Q: How does a binder grip a site where methionine, proline and aromatic side chains lie among charged glutamates and arginines? The target is an ABM domain-containing protein from Pseudomonadota, and the binder is a nanobody.

Target sequence: MIHEIAQITIKPGMEAQFEAGVAQAKPLFLRARGCHGLNLQRSIEEPSRYTLVVAWETVEDHMVHFRESDDFQTWRKLVGDCFVAPPQVHHVNTVI

Starting nanobody: QVQLQESGGGLVQAGGSLRLSCKASGITVRSFFMTWYRQAPGKERELVALILSIGSKYTVDSVKGRFTISRDNVQNTVYLEMNNLKPEDTAVYYCNANRYLMDEDYWGQGTQVTVSS

Predicted starting complex, target first:
Amino acid sequence: MIHEIAQITIKPGMEAQFEAGVAQAKPLFLRARGCHGLNLQRSIEEPSRYTLVVAWETVEDHMVHFRESDDFQTWRKLVGDCFVAPPQVHHVNTVI
Amino acid sequence: QVQLQESGGGLVQAGGSLRLSCKASGITVRSFFMTWYRQAPGKERELVALILSIGSKYTVDSVKGRFTISRDNVQNTVYLEMNNLKPEDTAVYYCNANRYLMDEDYWGQGTQVTVSS
Repeated sequence: MIHEIAQITIKPGMEAQFEAGVAQAKPLFLRARGCHGLNLQRSIEEPSRYTLVVAWETVEDHMVHFRESDDFQTWRKLVGDCFVAPPQVHHVNTVI
Repeated sequence: QVQLQESGGGLVQAGGSLRLSCKASGITVRSFFMTWYRQAPGKERELVALILSIGSKYTVDSVKGRFTISRDNVQNTVYLEMNNLKPEDTAVYYCNANRYLMDEDYWGQGTQVTVSS
């Protein structure tokens, strides 16, 4: 099991809209092949910055199966207007 | 104004190698998810390899170990090194640039790869 780490910066004033969009998108992630959970973390120091953490069986489940799905297009439509810049995405293993 | 130009395709014998290039203008490849797709006649377009804006790479299982994506930020160019080519690899190969979760998507015209047995 690996984790997607998406680092996201939101247009000031759009934080509530973004959080609502993520809440609406949660079922899309949870039904996706290989997804085991999602949480959204908001930076204390920089309140317009967020980290989205998603548990996937494999990187391919995120970057191929989900990214190429119709649900990914719905996810993009729910939140895409909120971004200051494109999200920065990488994947991690848990080692401790 | 944005242009992706693929090159390096051609006819090659099975077991051979090719290097495809995708030169970008109007965008900076480092800032985009750069993806190679391919489409064989009568088939749907399929993802082959991608490189994330932060440099992480992925290659689909059917070409894993044979194809390698890379990026040259100075030349603003993305490559696909294709080794041990098989007739099944015959397709038009397309370069794509996309900003993750943004409504911004660019395509090249494609380059033909033909692998003879």

A: It has to cover nonpolar surface while leaving polar groups with partners or water. Structures and outcomes here are computed: a prediction, not an assay, decides each verdict. Numbering is sequential along each chain, with no antibody scheme.

Q: Should F33D be considered a downgrade from the start?

A: Yes, a predicted downgrade. Phe33 in CDR1 rests against the target's Met63, and with aspartate the complex cannot be placed reliably. A carboxylate is probably a poor partner for that nonpolar side chain.

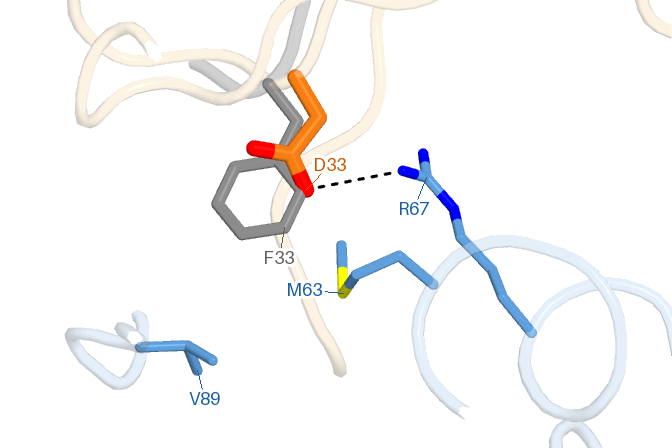
F33D near target Met63, Arg67 and Val89, with the old side chain gray, the new one orange and target residues blue. These views use one predicted model apiece and draw its polar contacts as dashes; the discussion ignores those that don't recur across predictions.

Q: Will the target be bound less tightly after Y100V?

A: Yes, far less tightly in the prediction. Tyr100 in CDR3 hydrogen-bonds to target His62 and lies against Phe72 and Val89. Valine has neither the reach nor the hydroxyl, which may be why no dependable arrangement emerges.

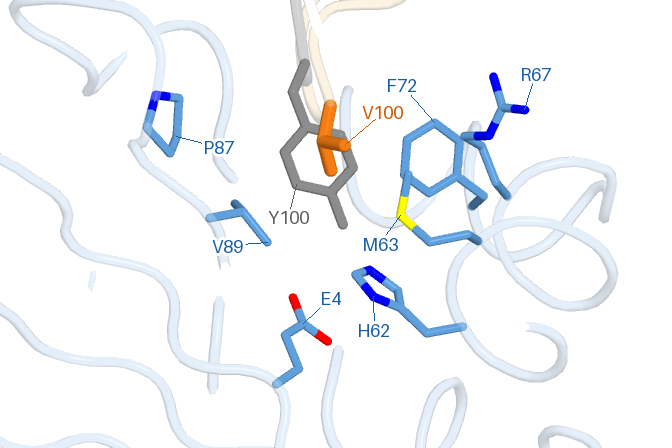
Y100V near target His62, Phe72 and Val89.

Q: Up, down or flat: how does L52M affect binding?

A: Up, as modelled, and this design becomes the current lead. Leu52 in CDR2 meets only Met63 on the target, whereas methionine also reaches Val89 and His91. Its longer, flexible chain seems to bridge the helix and the strand. Binder Tyr37 also settles against target Glu68.

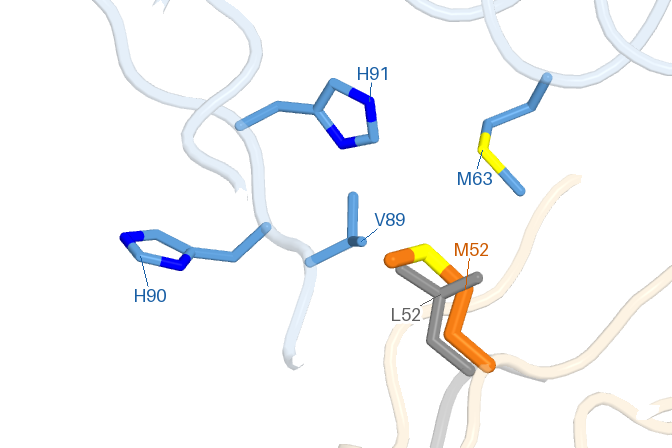
L52M near target Met63, Val89 and His91.

Q: Tell me whether L101E/D105E affects binding.

A: It seems to: predicted binding weakens greatly. Binder Leu101 nestles among target Phe72, Trp75, Arg76, Phe83 and Pro87, while binder Asp105 only grazes Arg76. The variant has no trustworthy placement. Burying a charge in that mostly nonpolar pocket is a plausible cause, though neither substitution is isolated.

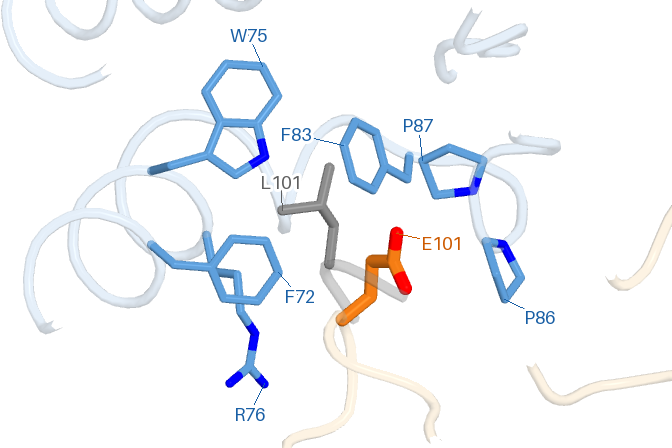
L101E near target Phe72, Trp75, Arg76 and Phe83.

Q: In what direction, if any, would R99G move binding?

A: Downward, by prediction. Binder Arg99 leans on target Pro86, which glycine hardly reaches. Contacts shift elsewhere too, with binder Tyr37 and Leu47 losing their packing against target Glu68. Glycine may also loosen CDR3.

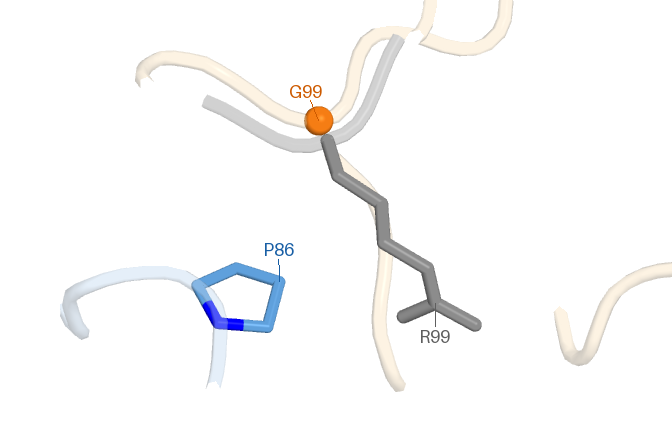
R99G beside target Pro86.

Q: Is M102W a downgrade from the current lead?

A: Yes, a large predicted downgrade. Binder Met102 lies against target Phe83 and Pro86, and tryptophan leaves the docking uncertain. Its rigid double ring may be too bulky there.

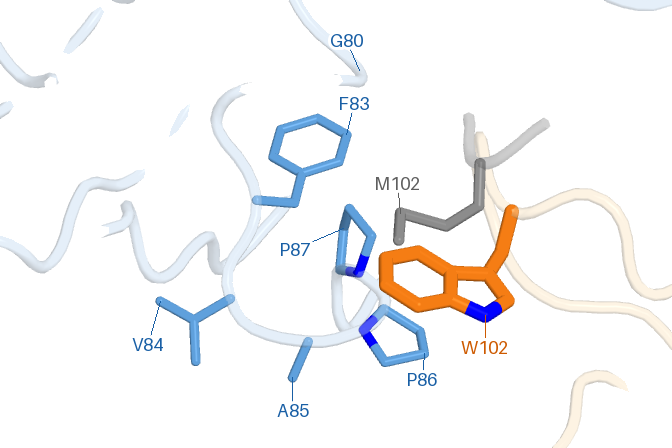
M102W near target Phe83, Pro86 and Pro87.

Q: Will the target be held less tightly after D103P?

A: No, it is expected to be held more tightly, so the current lead becomes L52M/D103P. Both side chains merely brush target Arg76. Binder Leu47 gains contact with target Val64, while binder Thr35 loses a hydrogen bond to target Arg67. These contacts explain little; proline may steady CDR3.

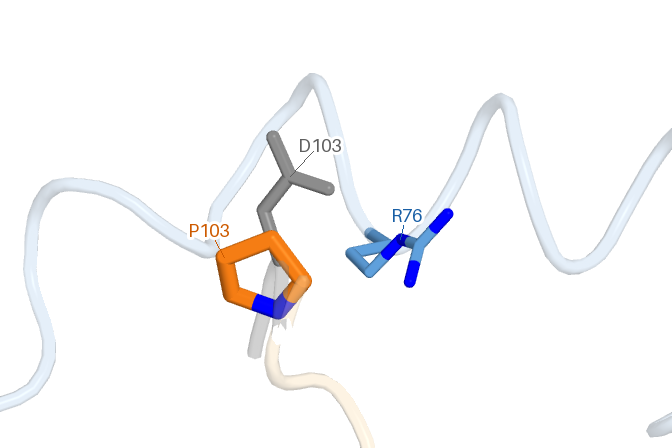
D103P beside target Arg76.

Q: Up, down or flat for N98W?

A: Down, as computed. Binder Asn98 hydrogen-bonds to target Arg67, and tryptophan trades that bond for packing against Arg67 and Met63. Binder Met52 meanwhile loses target Met63 and Val89, suggesting that the large ring disturbs the fit nearby.

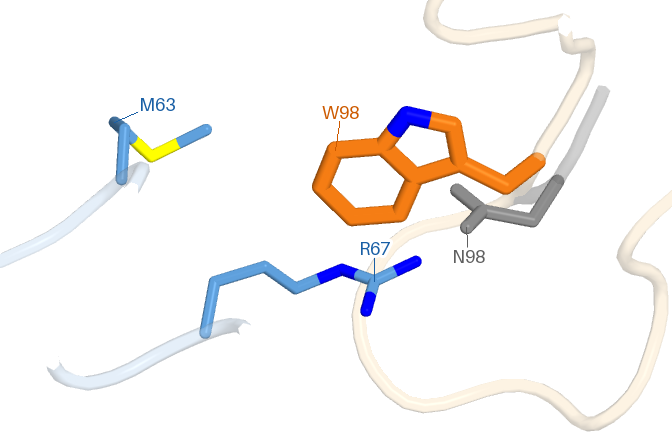
N98W near target Met63 and Arg67.

Q: Does N96D affect binding?

A: It seems to: modelled binding weakens. Neither side chain at this CDR3 position keeps a steady contact with the target, although binder Leu47 loses target Val64. Direct contacts leave the result unexplained.

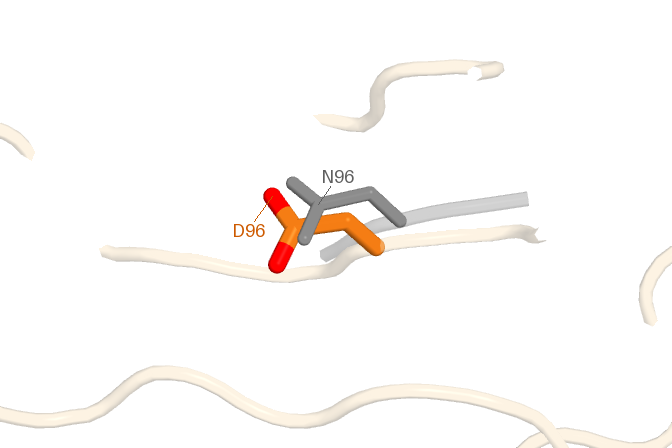
N96D, with no target residue close enough to draw.

Q: Which way, if any, would Y58D move binding?

A: Sharply downward in the prediction. Tyr58 in CDR2 sits against target Val59, while aspartate only skims Val59 and Glu60. Losing the ring and bringing two negative charges together could both contribute.

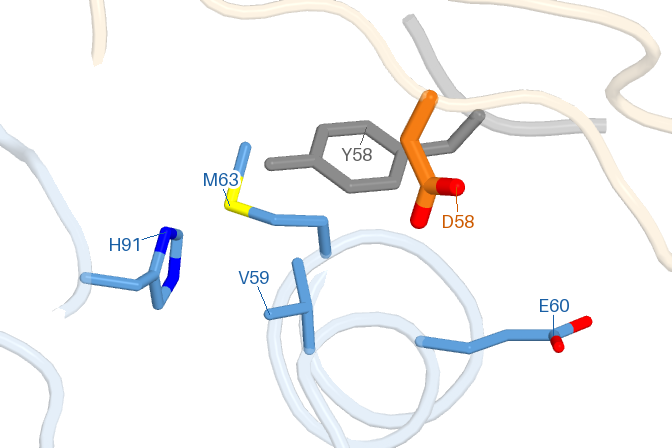
Y58D near target Val59, Glu60 and Met63.

Q: Should Y58F/L101M count as a downgrade?

A: No, a predicted upgrade, and both substitutions join the current lead. Binder Phe58 keeps target Val59 and adds Met63, nonpolar partners that may suit a ring without a hydroxyl. Binder Met101 meets the same pocket residues as leucine, and binder Phe33 gains target Val89. Neither substitution can be credited alone.

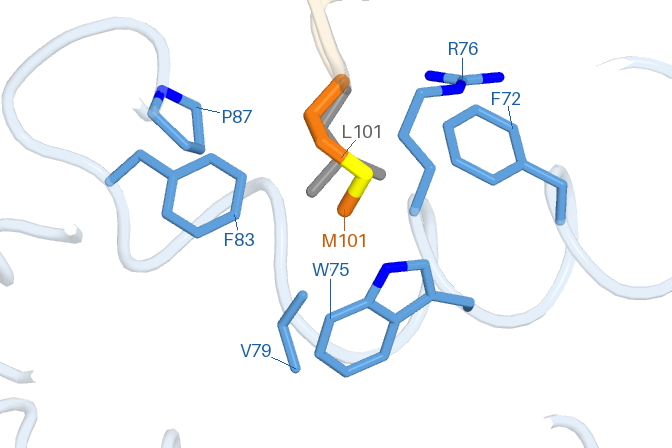
L101M near target Phe72, Trp75, Phe83 and Pro87.

Q: Will the target be bound less tightly after Y100M?

A: Yes, much less tightly, as modelled. Methionine touches target Met63 and Phe72 but gives up tyrosine's hydrogen bond to His62 and its contact with Val89. Framework packing against target Glu68 also goes. Nonpolar length alone appears insufficient.

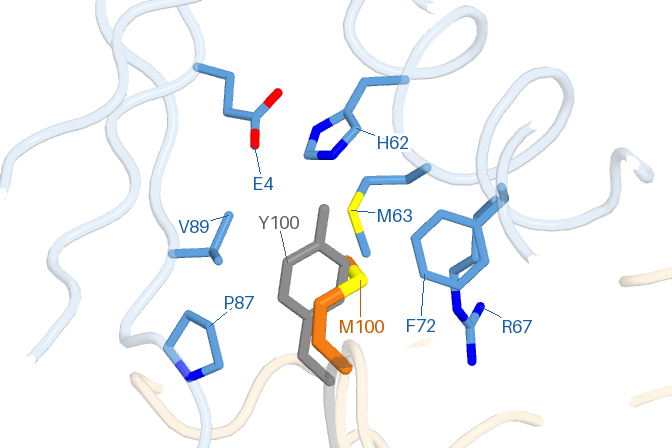
Y100M near target His62, Met63, Phe72 and Val89.

Q: Does N98W/M101L send binding up or down, or leave it flat?

A: Down, by prediction. Binder Trp98 again replaces the hydrogen bond to target Arg67 with packing, Leu101 keeps the same pocket partners, and binder Phe33 loses target Val89. This resembles the result of N98W alone, but leucine may contribute.

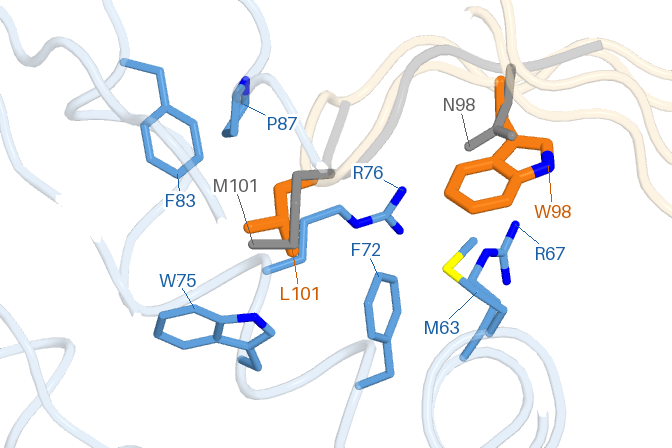
N98W/M101L near target Met63, Arg67, Phe72 and Trp75.

Q: Tell me whether F33S/P103R changes binding.

A: It seems to: computed binding weakens severely, and the binder's position becomes uncertain. Serine removes the ring that covers target Met63 and Val89, while arginine replaces proline with a positive charge near target Arg76. Either could be costly.

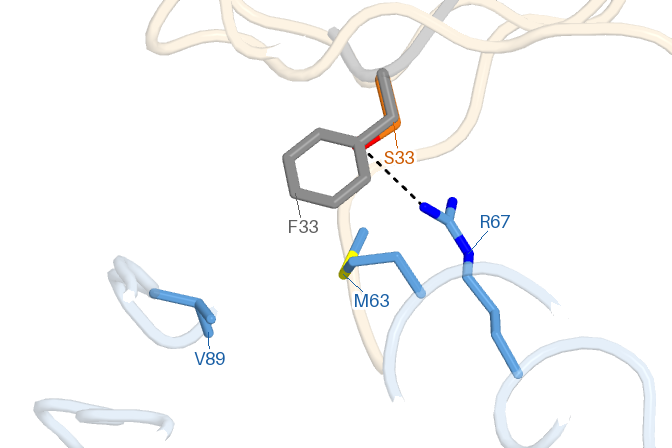
F33S near target Met63, Arg67 and Val89.

Q: In what direction would M102I move binding?

A: Steeply downward, as predicted. Isoleucine touches target Phe83 and Pro86, where the current lead's methionine touches only Pro86, and binder Leu50 loses target Met63. That hardly accounts for so large a drop. Branching next to the backbone may strain the loop.

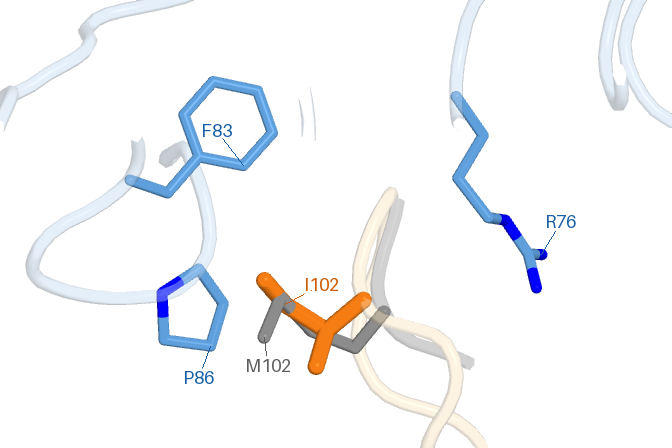
M102I near target Arg76, Phe83 and Pro86.

Q: Is Y100S a downgrade from the current lead?

A: Yes, a major one in the prediction. Serine has a hydroxyl but is apparently too short to bond with target His62, and it only grazes Phe72 and Val89. The binder's neighboring Met101 also loses target Phe72 and Arg76.

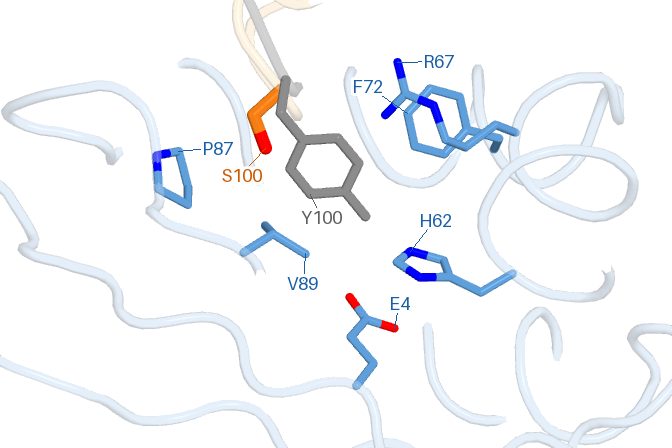
Y100S near target His62, Phe72 and Val89.

Q: Will the target be gripped less tightly after I54Y?

A: Yes, a looser grip is expected. Ile54 in CDR2 rests on target His90, whereas tyrosine lies against Gln88 and hydrogen-bonds to it. Binder Met52 also loses target Val89. The new bond apparently does not repay the lost packing.

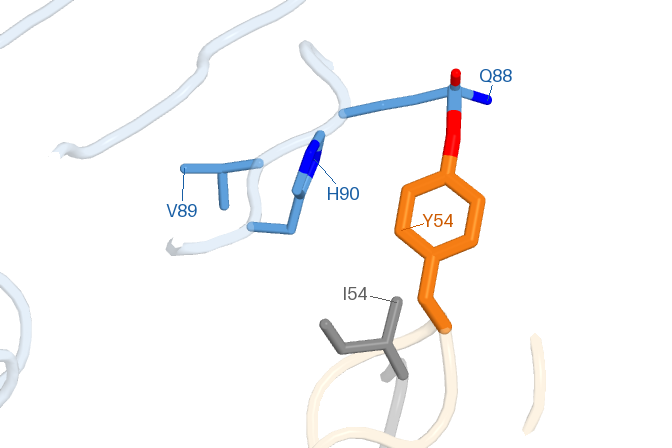
I54Y near target Gln88, Val89 and His90.

Q: Up, down or flat for N96D/M101L?

A: Far down, as modelled. Binder Asp96 brushes target Arg67, binder Asn98 loses its hydrogen bond to that arginine, and binder Phe33 loses target Val89. Leu101 retains the pocket contacts. The drop exceeds that of N96D alone, but the current lead has changed since then, so the blame cannot be apportioned.

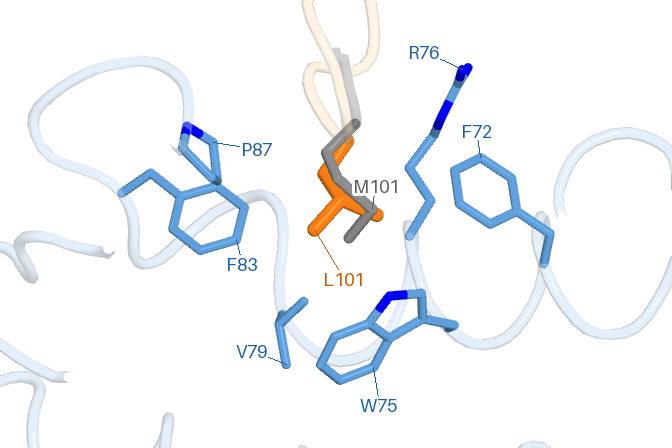
M101L near target Phe72, Trp75, Phe83 and Pro87.

Q: Does P103D affect binding?

A: It seems to: predicted binding weakens. The restored aspartate forms a salt bridge with target Arg76, yet binder Asn98 loses its bond to target Arg67, and binder Leu47 loses target Glu68. Proline's influence on loop shape may be worth more than the charge pair.

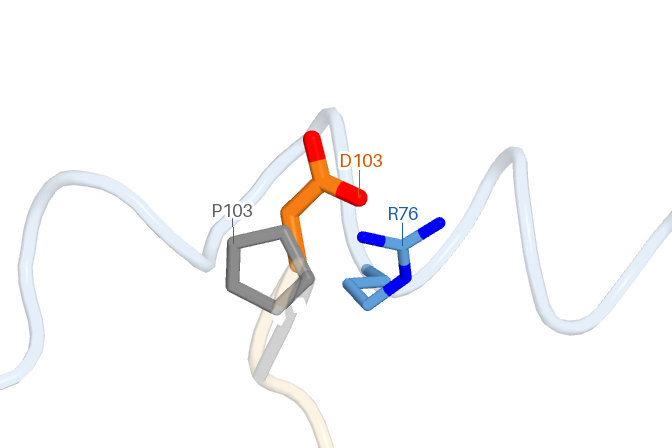
P103D beside target Arg76.

Q: Which design comes out best overall?

A: L52M/Y58F/L101M/D103P, which is predicted to bind far better than the start and has a confidently modelled interface.

Its sequence: QVQLQESGGGLVQAGGSLRLSCKASGITVRSFFMTWYRQAPGKERELVALIMSIGSKFTVDSVKGRFTISRDNVQNTVYLEMNNLKPEDTAVYYCNANRYMMPEDYWGQGTQVTVSS

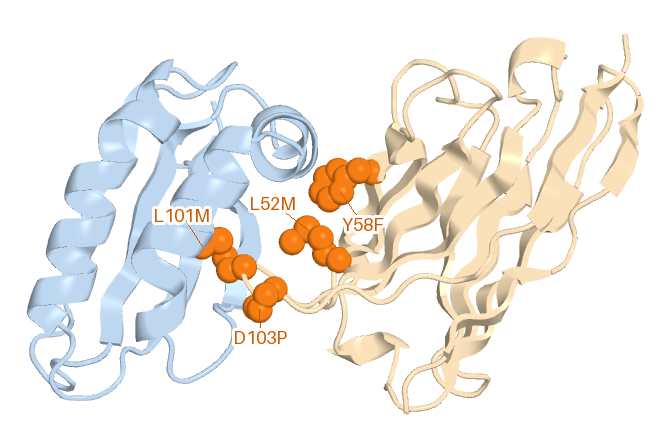
The whole final complex, with the target pale blue, the binder pale orange and the side chains that differ from the start as orange spheres.

Q: What does this target want from a binder?

A: The predictions favor close nonpolar packing supported by a few hydrogen bonds. In the binder's CDR3, that means tyrosine at 100 to reach target His62, Phe72 and Val89, and a nonpolar chain such as methionine at 101 for the aromatic pocket. Around them, they favor Asn98 for target Arg67, Arg99 and Met102 for target Pro86, and proline at 103.

Over target Val59, Met63 and the strand from Val89 to His91, they favor the binder's Phe33, Met52, Ile54 and an aromatic ring at 58. Framework Tyr37 and Leu47 meet target Glu68, though neither is varied.

They disfavor aspartate at binder positions 33, 58 and 96, smaller side chains at 100, large rings at 54, 98 and 102, and isoleucine at 102. A new hydrogen bond or salt bridge need not improve predicted binding when established contacts are lost with it.